# Antibody replacements against a Burkholderiales EVE domain-containing protein

The target was an EVE domain-containing protein from Burkholderiales, possibly one domain of a longer chain.

Target sequence: MSQPTRFWRFSYDTEADVQRMVSEGTLLPATLGLRSQKYDPDDCVARRVRTGDGVFLAKYDPDLGVGTIVAIGVFQNQKPANRVSWKSMRKTVSPNPQGGVPPWRERCFLFEGTRAEAYNFAADFQIHFPGV

Starting antibody Fv, numbered sequentially along each chain: VH: DVQLQESGPSLVKPSQTLSLTCSVTGDSITGGINSWIRKFPGNRLEYMGYVLSETDIFYNPSLKSRISITRDTSKNQYYLDLNSVTTEDTATYYCANGILAYWGQGTLVTVSA VL: DIVLTQSPATLSVTPGNSVSLSCRASQSIYDLLHWYQQKSHESPRLLIKYASTLMSGIPSRFRGRGRGTRFRLSINSVETEDFGMYFCQQFVIAPLTFGGGTKLEIK

Structure prediction before any mutation:
Amino acid sequence: MSQPTRFWRFSYDTEADVQRMVSEGTLLPATLGLRSQKYDPDDCVARRVRTGDGVFLAKYDPDLGVGTIVAIGVFQNQKPANRVSWKSMRKTVSPNPQGGVPPWRERCFLFEGTRAEAYNFAADFQIHFPGV
Amino acid sequence: DVQLQESGPSLVKPSQTLSLTCSVTGDSITGGINSWIRKFPGNRLEYMGYVLSETDIFYNPSLKSRISITRDTSKNQYYLDLNSVTTEDTATYYCANGILAYWGQGTLVTVSA
Amino acid sequence: DIVLTQSPATLSVTPGNSVSLSCRASQSIYDLLHWYQQKSHESPRLLIKYASTLMSGIPSRFRGRGRGTRFRLSINSVETEDFGMYFCQQFVIAPLTFGGGTKLEIK
Repeated sequence: MSQPTRFWRFSYDTEADVQRMVSEGTLLPATLGLRSQKYDPDDCVARRVRTGDGVFLAKYDPDLGVGTIVAIGVFQNQKPANRVSWKSMRKTVSPNPQGGVPPWRERCFLFEGTRAEAYNFAADFQIHFPGV
Repeated sequence: DVQLQESGPSLVKPSQTLSLTCSVTGDSITGGINSWIRKFPGNRLEYMGYVLSETDIFYNPSLKSRISITRDTSKNQYYLDLNSVTTEDTATYYCANGILAYWGQGTLVTVSA
Repeated sequence: DIVLTQSPATLSVTPGNSVSLSCRASQSIYDLLHWYQQKSHESPRLLIKYASTLMSGIPSRFRGRGRGTRFRLSINSVETEDFGMYFCQQFVIAPLTFGGGTKLEIK
């Protein structure tokens, strides 16, 4: 299977929710966090995600100024559209130099093109989803 | 209660390298952004850069290749090296972490022949 | 780079009166703006994070407002300890940038 070229970031409410999502192979939109009309998680899942898109569960730490990724996955070709093949991971990233902080504060955000290249997300997917 | 303290020379000659140390107590420097900022005469603040890890470092383009920021996690310290200084680099230098909530006391560095 | 413009440069006030300081950004910075106070011979002190969230230990007479490109810091009933420099700072993207400051001084 080809590697993702589109990389979603979704927030989560609790570690228990992360464990549930990973064990059940689902994505449950967070209820807590920055609310934005442009980046509504329910709409992102229903209308914007595509089979084979990469996805991270991650939060912005508003005091340390960094992003922490706790799961990596790929959207599956199944109904409902929130089915994800998850693997656990932990990685801290700076929102800088080129991505900036705003994408990390939204409850969901799509990284693609040069913004995704700046984070080298493709390398993370090669490590966790090799040989496809 | 996080504390930061700058140390280094207070006088540096033009063309030399300015080297400063930030010593941090009360929390680990790992996992967070560790920044250097300077304040010029006339109250202008300039963000110089940060180190998060050995592979996640930012330098202000205004300093081009003159700046290096490094860390030693075993000593809980991070460092500023500013090469080829001129009198325009005279400023009070601060270290700060995270979203810049905690700052050191600052150290005045004068660049003078 | 994101430019922050503070006004006025100097604000003279009699203790007990209220004041408002402005910070304008050259592009939208959402609510990713921080306010600092710097008194003579001290390092900057973070007063307000994310435009409106008061840091622990900061008196409630301080209030931050705004988002997008226009921000204000208000001080109700200025006290003698409030005199000094005030800076705004954006935390959207590096290089992080600061405003030129507003000096709050006794009238």

Every structure and binding outcome described here came from prediction, with no experimental measurement.

## Candidate 1: light D31E

Light D31, in CDR-L1, formed a salt bridge with target R105. Replacing it with glutamate was predicted to be strongly deleterious relative to the starting design, which remained the incumbent. No reliable binding pose emerged. Glutamate keeps the charge but adds a methylene, so the result suggested that the carboxylate's placement mattered and that a negative charge alone was insufficient.

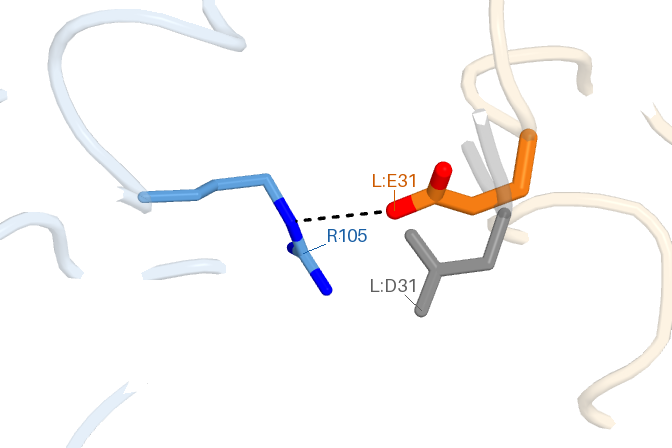
Light D31E near target R105, with the old side chain gray, the new one orange and target residues blue. Throughout, dashed lines are the polar contacts of just the one model drawn; the text goes by what most predictions agree on, which may be fewer bonds.

## Candidate 2: heavy G98M

Heavy G98, in CDR-H3, only grazed target D63 and L64. Methionine here was predicted to be highly deleterious, and the incumbent stayed. The complex could not be modelled with confidence. Glycine takes little room and permits unusual backbone angles, so a long side chain may have crowded the target or reshaped the antibody loop.

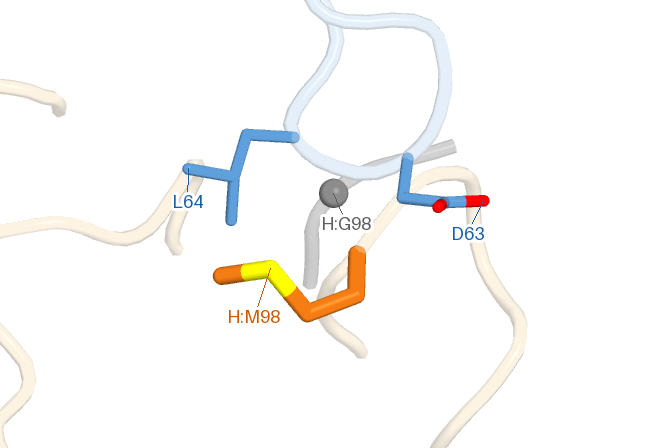
Heavy G98M laid onto the incumbent's pose, with target D63 and L64.

## Candidate 3: light F91S

The ring of light F91, in CDR-L3, rested against target G65 and V101. The change to serine was predicted to be deleterious by a wide margin and was dropped. Its docking was uncertain. A small polar residue probably left a gap where the ring had covered nonpolar surface, and may also have removed support for neighbouring antibody loops.

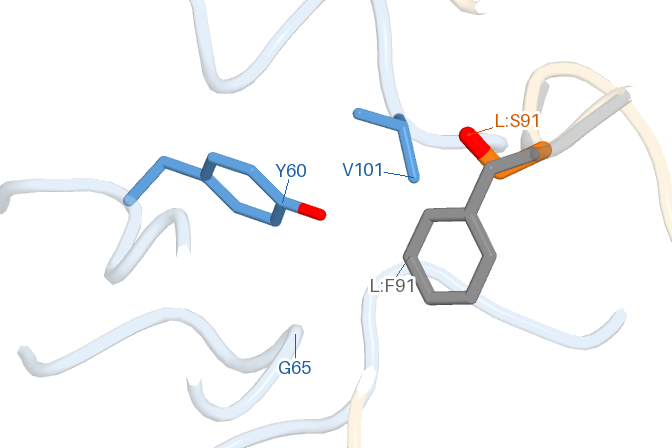
Light F91S superimposed on the incumbent's pose, with target Y60, G65 and V101.

## Candidate 4: heavy I99M

Heavy I99, in CDR-H3, packed against target D63, and their backbones shared a hydrogen bond. Methionine was predicted to be strongly deleterious, leaving the incumbent in place. No dependable pose was found. Both residues are hydrophobic, so the difference plausibly lay in shape: compact, branched isoleucine may have fitted where a longer, flexible chain did not.

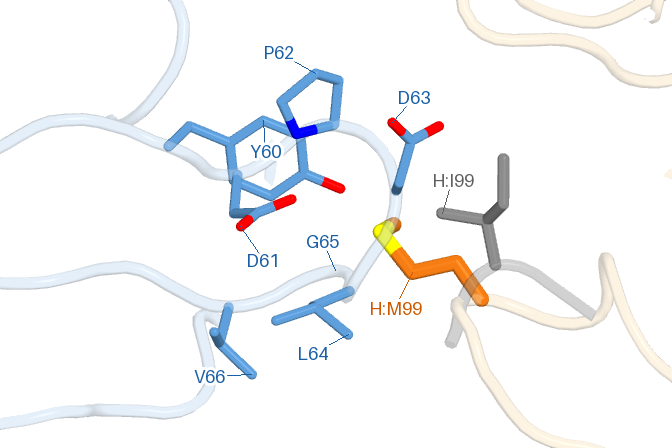
Heavy I99M laid onto the incumbent's pose, with target Y60, D61, P62, D63, L64, G65 and V66.

## Candidate 5: light D31F

This candidate put phenylalanine in place of light D31, the salt-bridge partner of target R105. A large deleterious effect was predicted, and the replacement was discarded. The antibody had no well-defined placement on the target. Aromatic rings can stack against arginine, but that apparently could not substitute for a short, charged side chain here.

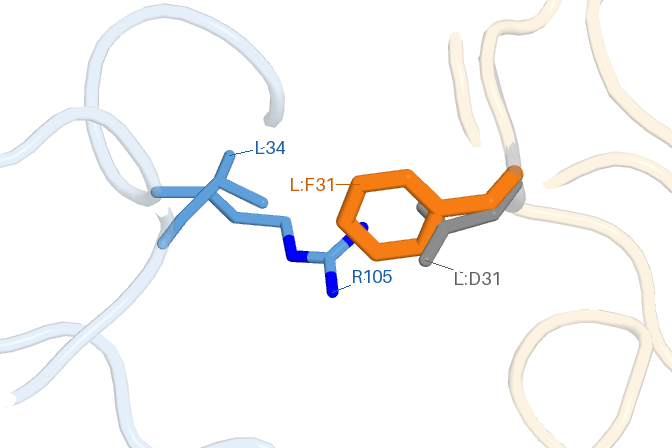
Light D31F overlaid on the incumbent's pose, with target L34 and R105.

## Candidate 6: light V92T

Light V92, in CDR-L3, made a backbone-to-backbone hydrogen bond with target V101 and leaned on target P102. Threonine was predicted to be severely deleterious, so valine was kept. No trustworthy pose resulted. Threonine has nearly the same shape and can make the same backbone bond, but trades a methyl for a hydroxyl. That polar group may have been poorly suited to the proline ring, although the contacts did not fully explain so large an effect.

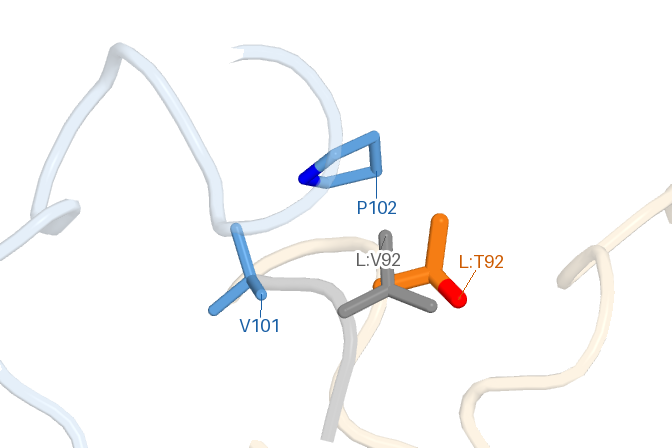
Light V92T laid onto the incumbent's pose, with target V101 and P102.

## Candidate 7: light D31N

Asparagine replaced light D31, whose carboxylate paired with target R105. This was predicted to be strongly deleterious, and the incumbent was unchanged. The binding mode was unresolved. Asparagine preserves the size of aspartate without its charge. Taken with the glutamate and phenylalanine results, this suggested that the position needed both negative charge and short reach.

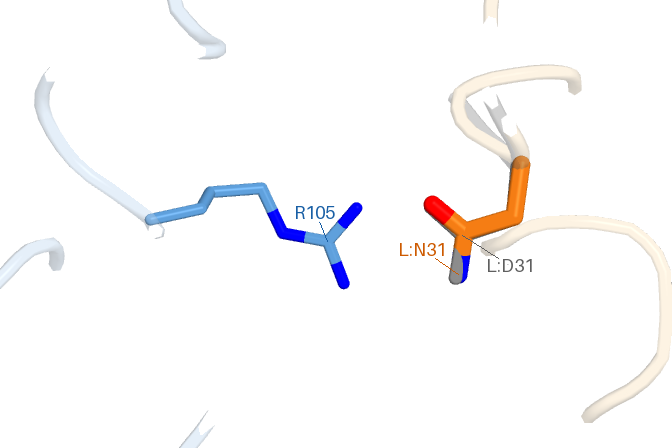
Light D31N superimposed on the incumbent's pose, with target R105.

## Candidate 8: light Y50R

Light Y50, in CDR-L2, hydrogen-bonded to the backbone of target P62 and packed against both P62 and R105. With arginine, the predicted effect was heavily deleterious, and the candidate was set aside. It yielded no credible pose. The replacement removed a flat packing surface and introduced a positive charge near target R105, which would be expected to repel it.

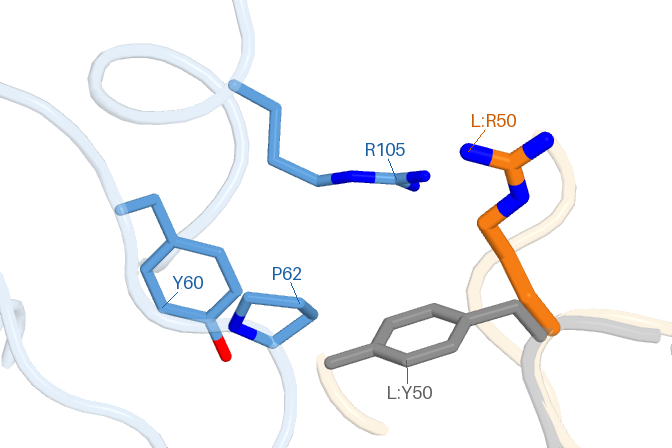
Light Y50R overlaid on the incumbent's pose, with target Y60, P62 and R105.

## Candidate 9: heavy D56S

Heavy D56, in CDR-H2, made a hydrogen bond to the backbone of target S94. Serine was predicted to be highly deleterious and was not carried forward. The modelled complex was unreliable. Serine can also form hydrogen bonds, but its shorter, neutral side chain may have been unable to reach or hold that backbone as the carboxylate did.

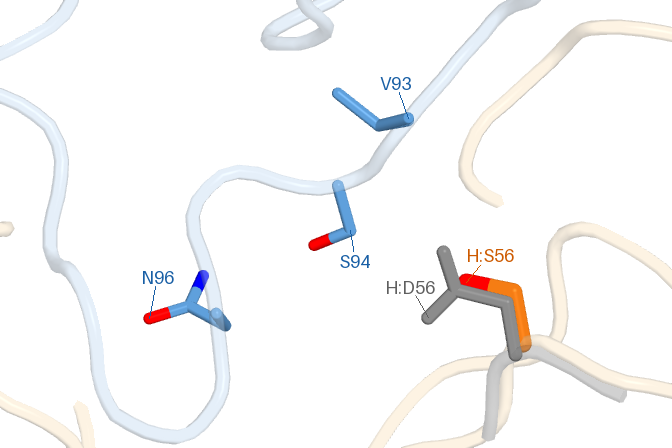
Heavy D56S laid onto the incumbent's pose, with target V93, S94 and N96.

## Candidate 10: light K49H

Light K49, a framework residue just before CDR-L2, formed a salt bridge with target D63. Histidine was predicted to be deleterious to a large degree, and the incumbent held. No pose could be assigned with confidence. Histidine is shorter than lysine and mostly uncharged at neutral pH, so it probably could not maintain the ion pair.

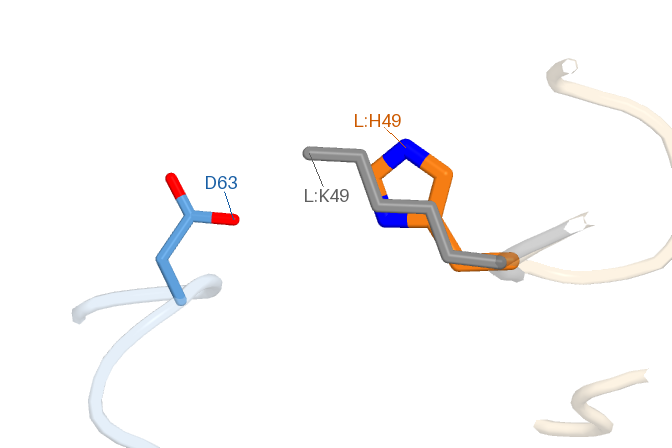
Light K49H superimposed on the incumbent's pose, with target D63.

## Candidate 11: light A94F

Light A94, in CDR-L3, sat against target N96 and hydrogen-bonded to it through its own backbone. The phenylalanine replacement was predicted to be strongly deleterious, so alanine stayed. The resulting pose was too uncertain to interpret. A bulky ring may have pushed away the target loop that alanine had allowed to approach closely.

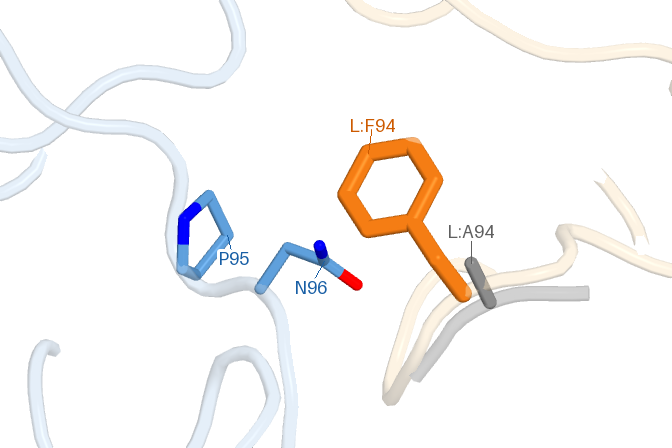
Light A94F, with target P95 and N96.

## Candidate 12: heavy I99H

Histidine was tried at heavy I99, which touched target D63 and shared a backbone hydrogen bond with it. The prediction was again strongly deleterious, and the starting design remained the incumbent. No convincing docking emerged. Neither a polar ring nor flexible methionine had substituted for isoleucine, consistent with a preference for its branched, nonpolar shape.

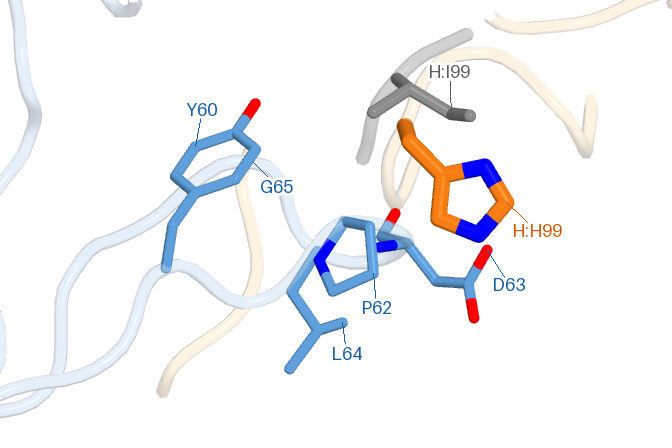
Heavy I99H laid onto the incumbent's pose, with target Y60, P62, D63, L64 and G65.

## Candidate 13: light L32V

Light L32, in CDR-L1, nestled against target V101, P102 and R105 on a helical stretch. Shortening it to valine was predicted to be severely deleterious, and leucine was retained. The antibody's position on the target became uncertain. Valine is also hydrophobic, but it branches closer to the backbone and probably could not fill the same space.

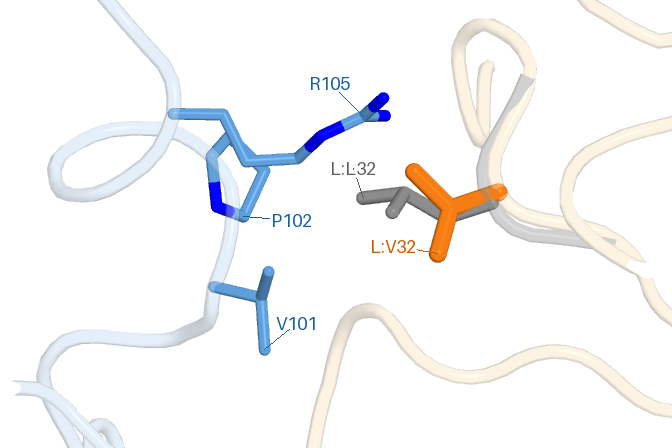
Light L32V overlaid on the incumbent's pose, with target V101, P102 and R105.

## Candidate 14: light Y30E

Light Y30, in CDR-L1, lay against target P102. Replacing it with glutamate was predicted to be strongly beneficial, and this candidate became the incumbent.

Light E30 kept the contact with target P102 and added a salt bridge to target R105, alongside the one from light D31. Its methylenes could plausibly cover the proline while its carboxylate reached the arginine, adding a charge pair without giving up packing. Elsewhere, heavy I99 lost its packing and backbone hydrogen bond with target D63. The predicted gain despite that loss suggested that this hydrogen bond was dispensable.

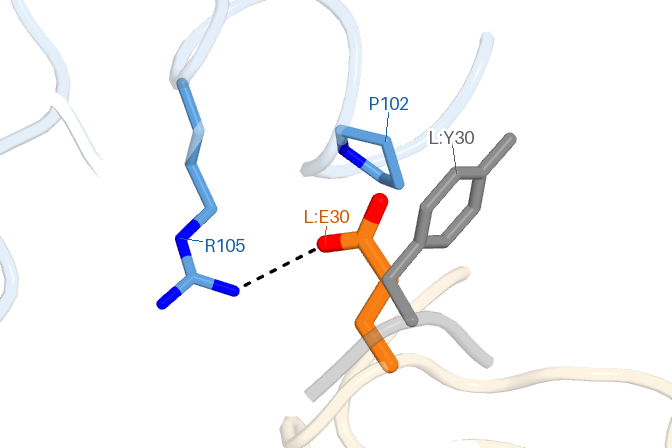
Light Y30E, with target P102 and R105.

## Candidate 15: light L96Y

In the incumbent carrying light Y30E, light L96 of CDR-L3 had no consistent contact with the target. Tyrosine at this position was predicted to be beneficial, though less dramatically than the previous replacement, and it was kept.

Light Y96 only brushed target P95 and N96. Heavy L52 picked up packing against target V66, a contact also seen in the starting design, while light F91 lost its contact with target G65. The new residue's faint contacts did not readily explain the gain. This position typically lies near the junction of the heavy and light domains, so the larger ring may have adjusted how the loops sat together.

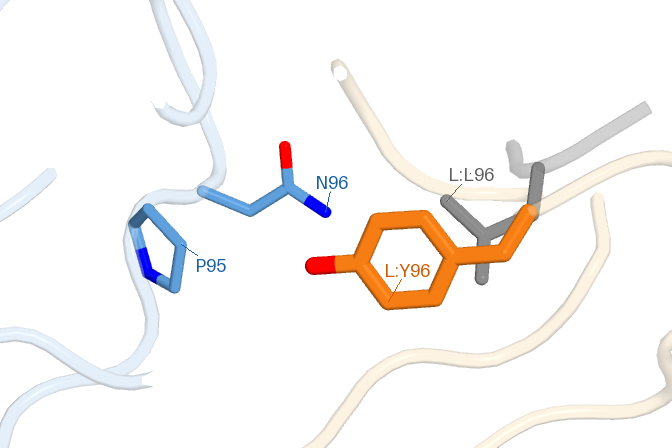
Light L96Y, with target P95 and N96.

## The final design

The best design carried light Y30E/L96Y. Together, these replacements were predicted to be strongly beneficial relative to the start, and the interface was modelled with confidence.

Final sequence: VH: DVQLQESGPSLVKPSQTLSLTCSVTGDSITGGINSWIRKFPGNRLEYMGYVLSETDIFYNPSLKSRISITRDTSKNQYYLDLNSVTTEDTATYYCANGILAYWGQGTLVTVSA VL: DIVLTQSPATLSVTPGNSVSLSCRASQSIEDLLHWYQQKSHESPRLLIKYASTLMSGIPSRFRGRGRGTRFRLSINSVETEDFGMYFCQQFVIAPYTFGGGTKLEIK

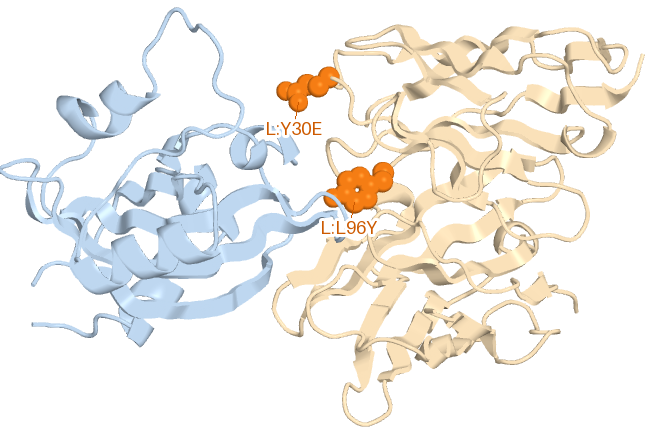
The whole final complex, with the target pale blue, the antibody pale orange and the side chains that differ from the start as orange spheres.

## What this target wants from a binder

The predictions favored acidic side chains around target R105, each with a suitable reach: glutamate at light 30 and aspartate at light 31. Beside them, target V101 and P102 favored close nonpolar packing from light L32 and V92, with the latter also pairing its backbone with target V101.

Around target Y60, P62 and D63, the predictions favored lysine at light 49 for the salt bridge to D63, and tyrosine at light 50, which packed against and hydrogen-bonded to both Y60 and P62 in the final model. Glycine was preferred at heavy 98, as was isoleucine at heavy 99, which touched target D63 again in that model. Phenylalanine was preferred over serine at light 91, although it was not among the final design's main contacts.

At target S94, the predictions favored the carboxylate of heavy D56. Heavy Y50 also hydrogen-bonded to that serine, heavy L52 covered target V66 and T92 through S94, and light I93 lay against target G99 and G100, but these antibody positions were never varied. Near target N96, a small residue was favored at light 94, while tyrosine was favored over leucine at light 96.

The predictions argued against neutralizing the salt bridges, placing positive charge near target R105, shrinking or adding polarity to the nonpolar contacts, and adding bulk at heavy 98 or light 94. Even conservative replacements fared poorly at established contacts. The modelled gains came where a residue could keep its packing while reaching a new partner, or where it had scarcely engaged the target before.